Mutating a minibinder against the regulatory protein ArsR

The target is ArsR from Bacillota: MRGDIYDRRARIAKALAHPLRLKIIDQLASDRERCVCELVEAIGCDQPVISKHLAVLRNAGVVAFRQEGTSVYYRLRTPCIKNFLECIDRVIKEDLQEIKKEMDGVFSCIDLG

The starting binder has 73 residues: GPSEEFRRVASRGMDAARETIARRMREGVDLDDILEEALDAFAEIVGPAMKSQDEQIEMIRLLDEIAALVFNQ

The binder's second and third helices face a site built mostly from ArsR's helices and strands. It includes basic residues (R11, K14, R21, K52, R58), polar ones (S51, N59, T70) and nonpolar ones (A55, V56, F65, V72).

All structures and outcomes here come from comparing computer predictions, and none is measured. Each mutant is made from the best design so far, called the parent, and judged against it.

1. Problem: True or false: E36D is predicted to favor binding. Solution: False; it is predicted to disfavor it. In helix 2, the binder's E36 forms salt bridges with ArsR's R21 and K52. Aspartate keeps only the K52 bridge, probably because it is one carbon too short to reach both.

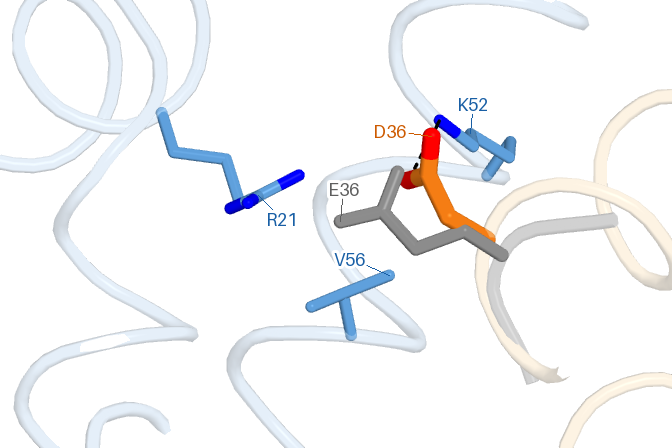
E36D beside ArsR's R21, K52 and V56, with the old side chain in gray, the new one in orange and target residues in blue. Here and below, any dashes link polar atoms that lie close in one sampled model; the text follows the consensus of the predictions, so the two can differ.

2. Problem: How is predicted binding affected by F71H? Solution: It isn't, really, and the parent stays. Near the end of helix 3, the binder's F71 rests against the target's R11 and N59. Histidine replaces that packing with a hydrogen bond to N59, apparently an even trade.

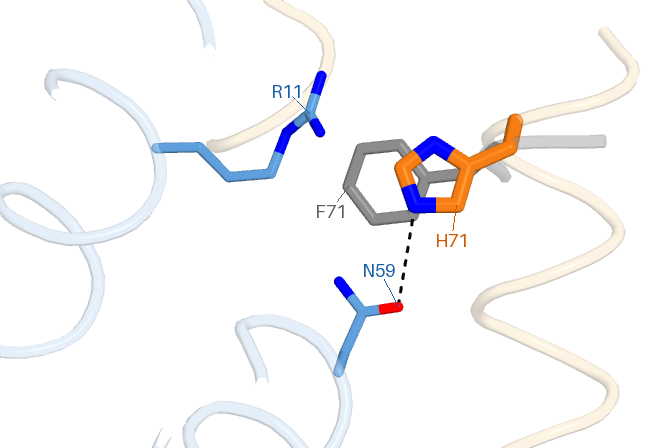
F71H with the target's R11 and N59.

3. Problem: Which is expected to bind more tightly, the E36P mutant or the parent? Solution: The parent. Proline gives up the bridges to ArsR's R21 and K52 and finds no lasting contact of its own. Lacking a backbone amide hydrogen, it may also disturb helix 2.

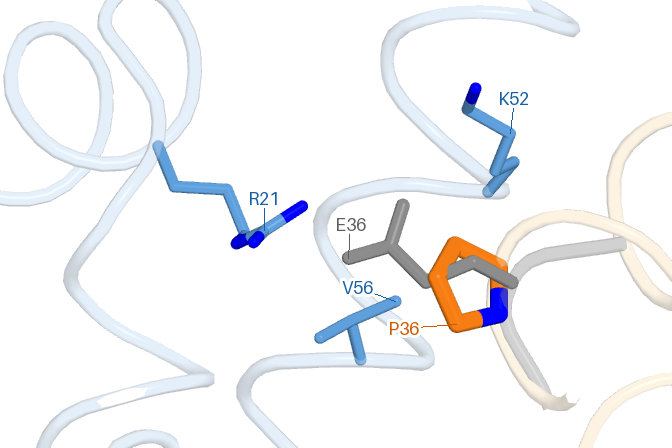
E36P near ArsR's R21, K52 and V56.

4. Problem: What happens if we go with E36V/M59A? Solution: Predicted binding gets much weaker. In the parent, E36 pairs with the target's R21 and K52, while M59 touches the target's P48. The mutations remove a charge and shorten a nonpolar side chain, but the mutant cannot be placed reliably on ArsR, and neither change can be blamed alone.

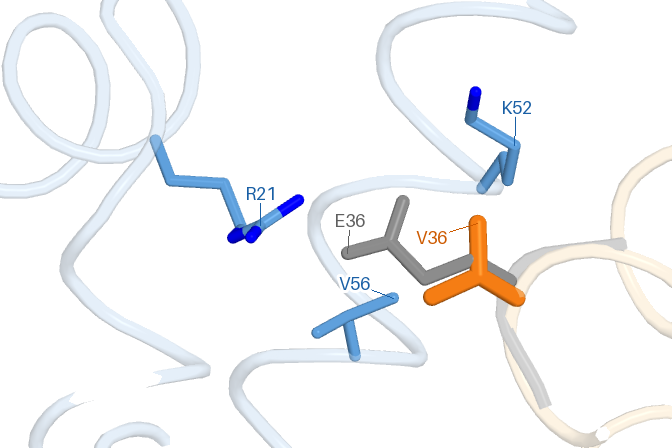
The E36V mutation with the target's R21, K52 and V56.

5. Problem: If you try D40V, what outcome do you anticipate? Solution: A large decline in predicted binding. The binder's D40, in helix 2, forms a salt bridge with ArsR's K52. The mutant's position on the target is too uncertain to give new contacts. Beyond removing the charge, valine branches close to the backbone, which may suit this helical spot poorly.

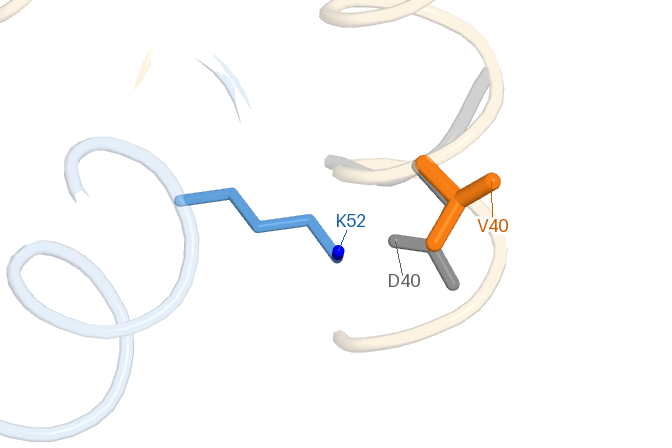
D40V beside ArsR's K52.

6. Problem: True or false: D40T/D64Y is expected to favor binding. Solution: False; the prediction is far worse. The parent's D40 pairs with the target's K52, and its D64, in helix 3, with the target's R58. Both replacements are uncharged, and no trustworthy complex emerges, so their separate effects are unknown.

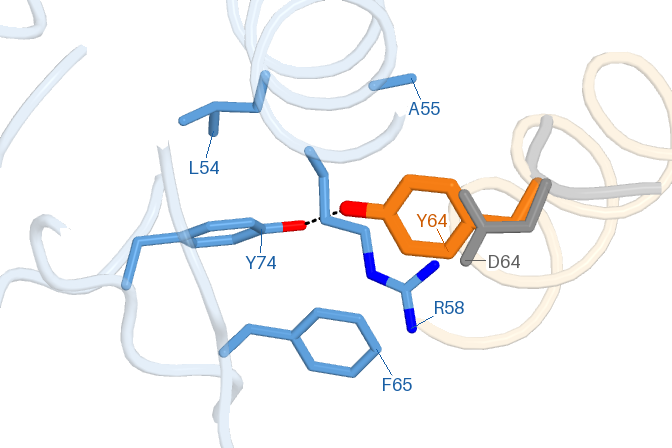
The D64Y mutation among ArsR's A55, R58, F65 and Y74.

7. Problem: How is modelled binding affected by D32K? Solution: Negatively. Early in helix 2, the binder's D32 bridges to ArsR's R11 and lies against its K14. The mutant's placement is uncertain, but lysine would plausibly be repelled by these two positive neighbors.

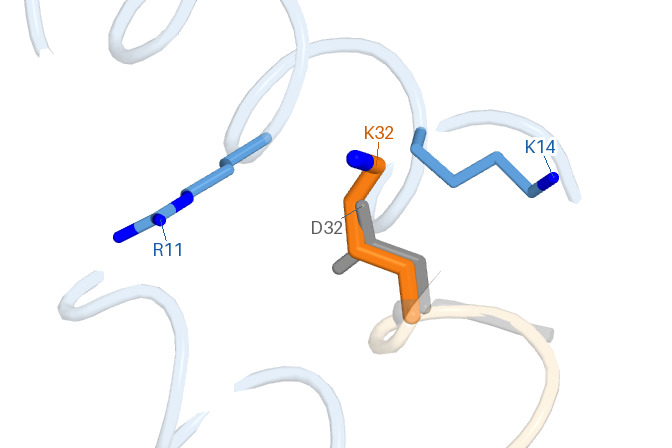
D32K with the target's R11 and K14.

8. Problem: Compare the L63E mutant with the parent: which is predicted to bind more tightly? Solution: The mutant, which becomes the new parent. In helix 3, L63 touches the target's S51 and A55. Glutamate keeps the A55 contact and adds a salt bridge to the target's R58. That pairing seems to outweigh the packing that the binder's M50 and M59 lose against ArsR's P48.

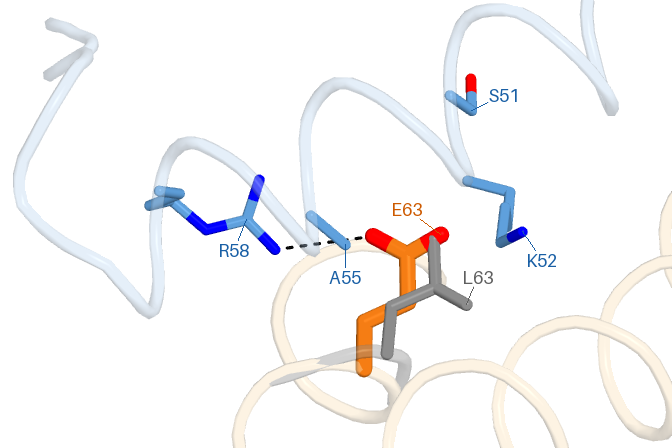
L63E among ArsR's S51, K52, A55 and R58.

9. Problem: What happens to binding with D64W? Solution: It is predicted to get much weaker. Tryptophan lies against the target's R58 and F65, but aspartate's salt bridge to R58 is gone. Extra surface appears to be a poor substitute for a complementary charge here.

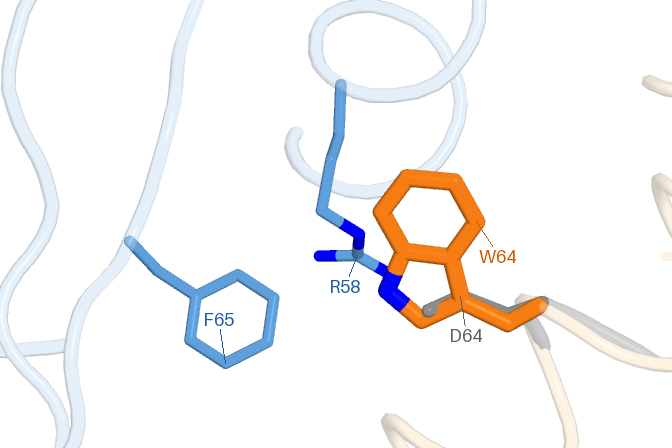
D64W beside the target's R58 and F65.

10. Problem: What would you expect from E63K? Solution: A steep decline in computed binding. Lysine still touches ArsR's A55, but it loses the bridge to R58 and probably repels that arginine. Farther away, the bridge between the binder's D32 and the target's R11 also disappears.

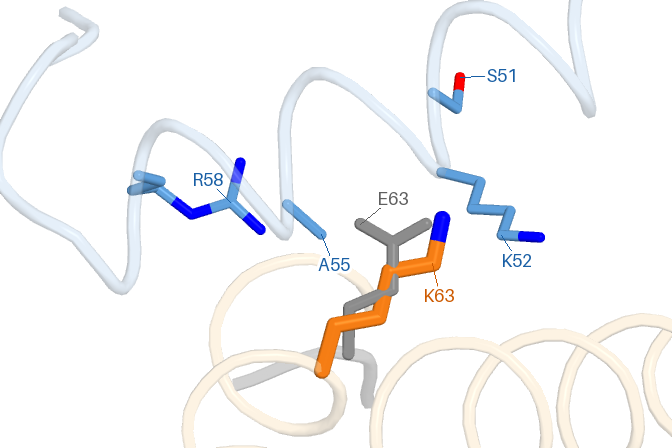
E63K with ArsR's S51, K52, A55 and R58.

11. Problem: True or false: E36S favors binding in the prediction. Solution: False; predicted binding falls. Serine offers a hydrogen bond to the target's K52 in place of salt bridges to R21 and K52. As with the other replacements here, the likely lesson is that the position needs both charge and reach.

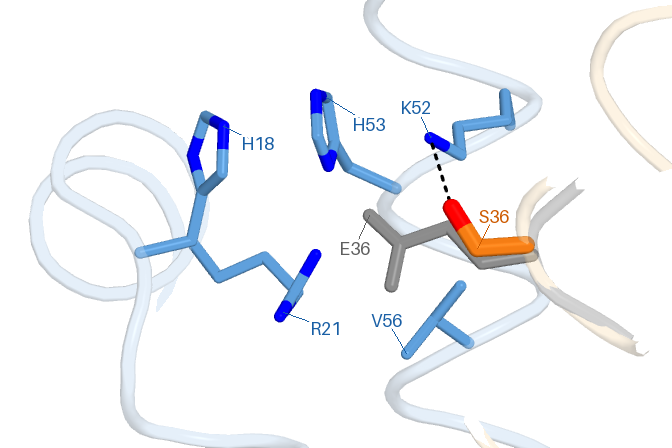
E36S near the target's H18, R21, K52, H53 and V56.

12. Problem: How does Q53N affect predicted binding? Solution: Hardly at all, so the parent is kept. The binder's Q53, early in helix 3, leans on T70 in a loop of ArsR. The shorter asparagine does the same, suggesting that exact length matters little.

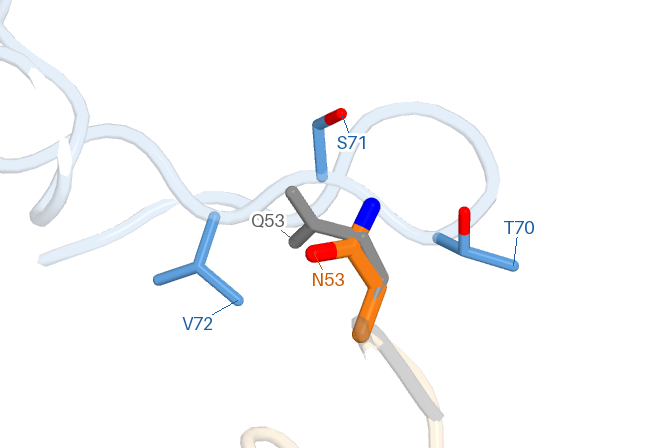
Q53N beside ArsR's T70, S71 and V72.

13. Problem: Which should bind more tightly, the D40A mutant or the parent? Solution: Neither; they are predicted to be equivalent, and D40 stays. Alanine loses the salt bridge to the target's K52 but still touches it, while the binder's Q53 gains a hydrogen bond to the backbone of ArsR's G69. The bridge looks dispensable in this parent, so valine's earlier trouble may have been its shape.

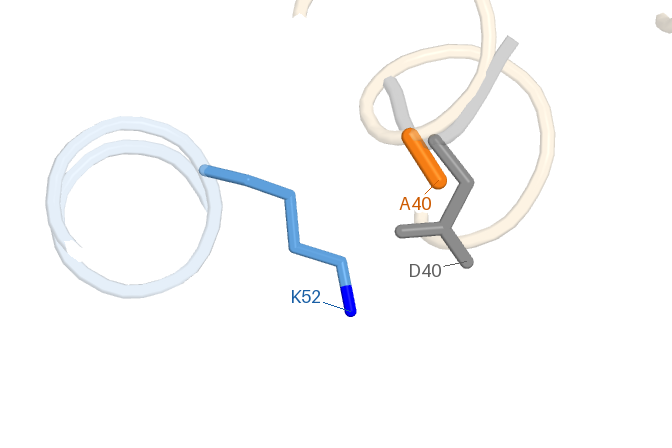
D40A with the target's K52.

14. Problem: What happens if we go with L35F/M59Y? Solution: Predicted binding improves, and both mutations are carried forward. In helix 2, L35 touches only ArsR's N59, whereas phenylalanine spreads across A55, V56 and N59. In helix 3, M59 merely grazes the target's S51, whereas tyrosine settles against it. The rings probably fill the interface better, though neither can take the credit alone.

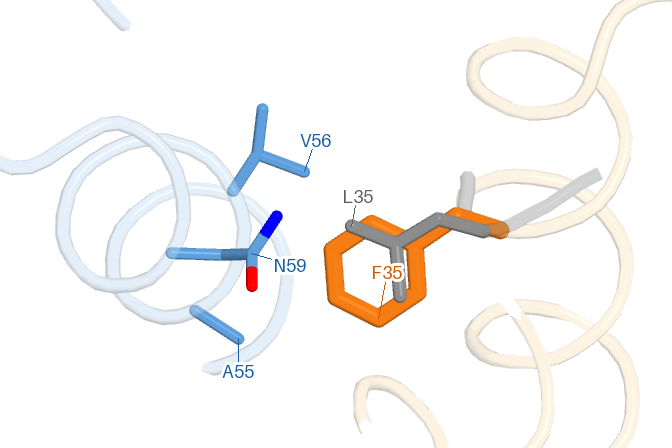
The L35F mutation with ArsR's A55, V56 and N59.

15. Problem: If you try V46A, what do you anticipate? Solution: An improvement in predicted binding, making this the new parent. Neither valine nor alanine at this helix 2 position keeps up any contact with ArsR, so direct contacts do not explain the result. The binder's M50 does regain its packing against the target's P48, perhaps through a small local adjustment.

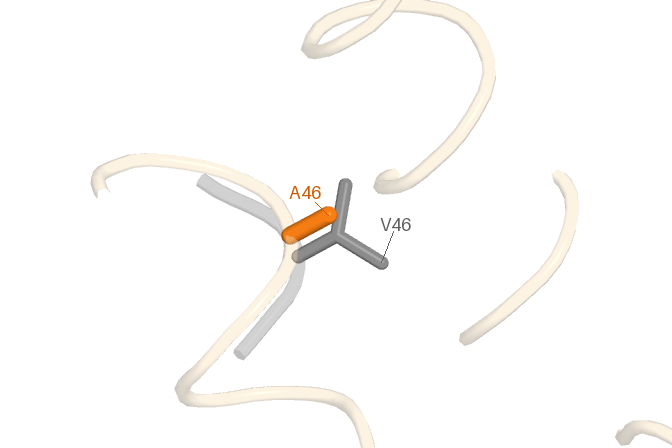
V46A, with no target residue close enough to draw.

16. Problem: True or false: I60F is predicted to favor binding. Solution: False; it is expected to weaken it. In helix 3, I60 sits on the target's strand residues F65 and V72. Phenylalanine keeps both and reaches ArsR's R58, but the binder's Y59 loses touch with the target's S51. The rigid ring may be nudging its neighbors out of place.

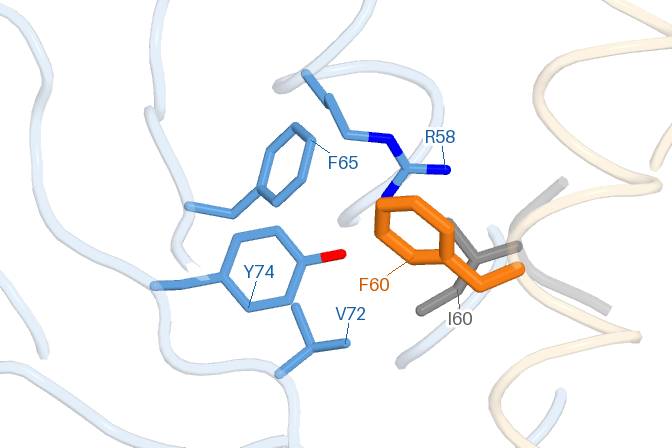
I60F among the target's R58, F65, V72 and Y74.

17. Problem: How is computed binding affected by Y59F? Solution: Negatively. Both rings lie against ArsR's S51, so the contacts offer no explanation. Tyrosine's hydroxyl is the only chemical difference, which suggests that it contributes in some way.

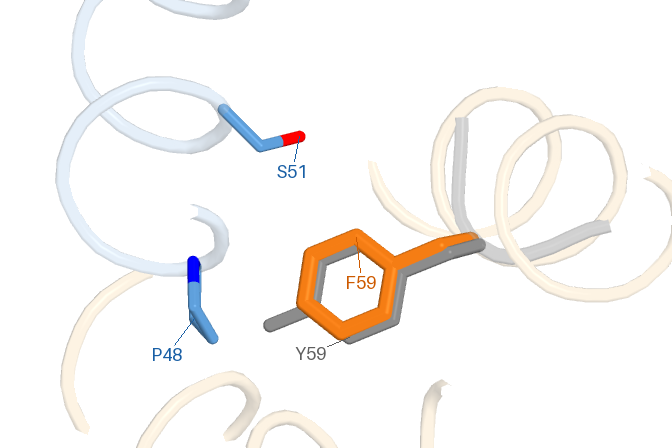
Y59F beside ArsR's P48 and S51.

18. Problem: Which is predicted to bind more tightly, the I60Q mutant or the parent? Solution: Neither; they look equivalent, and the parent stays. Glutamine keeps isoleucine's contact with the target's F65, trades V72 for R58, and hydrogen bonds to the target's Y74. A flexible polar side chain can apparently make up for the lost nonpolar packing.

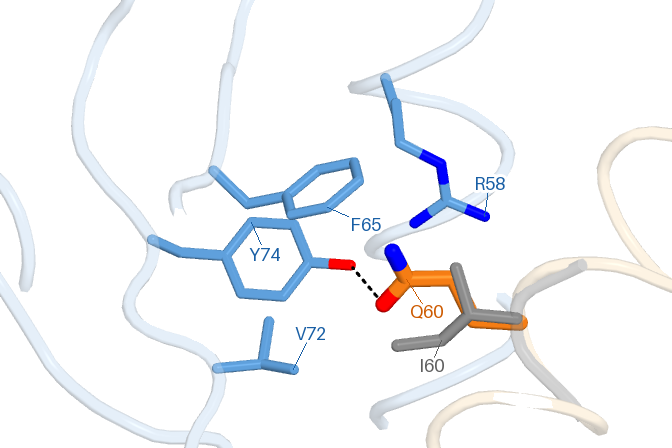
I60Q among ArsR's R58, F65, V72 and Y74.

The best design carries L35F/V46A/M59Y/L63E and is predicted to bind far better than the start, with a confidently modelled interface: GPSEEFRRVASRGMDAARETIARRMREGVDLDDIFEEALDAFAEIAGPAMKSQDEQIEYIRLEDEIAALVFNQ

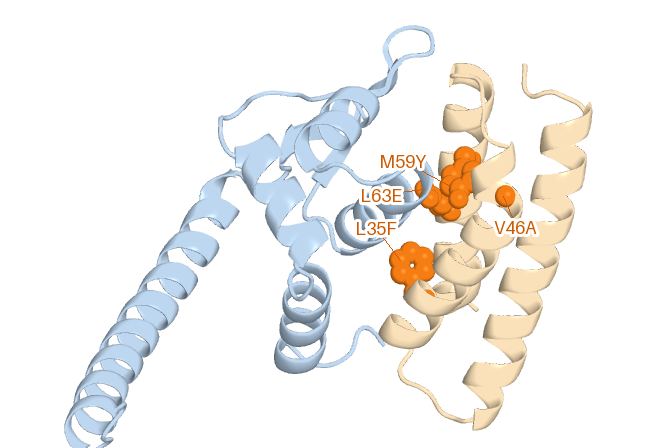
The final complex, with ArsR in pale blue, the binder in pale orange and side chains that differ from the start as orange spheres.

So what does ArsR want from a binder? The predictions chiefly favor acidic side chains facing its basic ones: the binder's D32 at the target's R11 and K14, a full-length E36 between R21 and K52, and both E63 and D64 at R58. They also favor the binder's aromatic pair, F35 over ArsR's A55, V56 and N59, and Y59, hydroxyl included, at its S51. Away from direct contact, alanine is preferred to valine at binder position 46.

Other binder positions have some latitude, with alanine tolerated at 40, asparagine at 53, glutamine at 60 and histidine at 71. The predictions argue against lysine at 32 or 63, shorter side chains or proline at 36, valine at 40, phenylalanine at 59 or 60, and trading the acid at 64 for a bulky ring.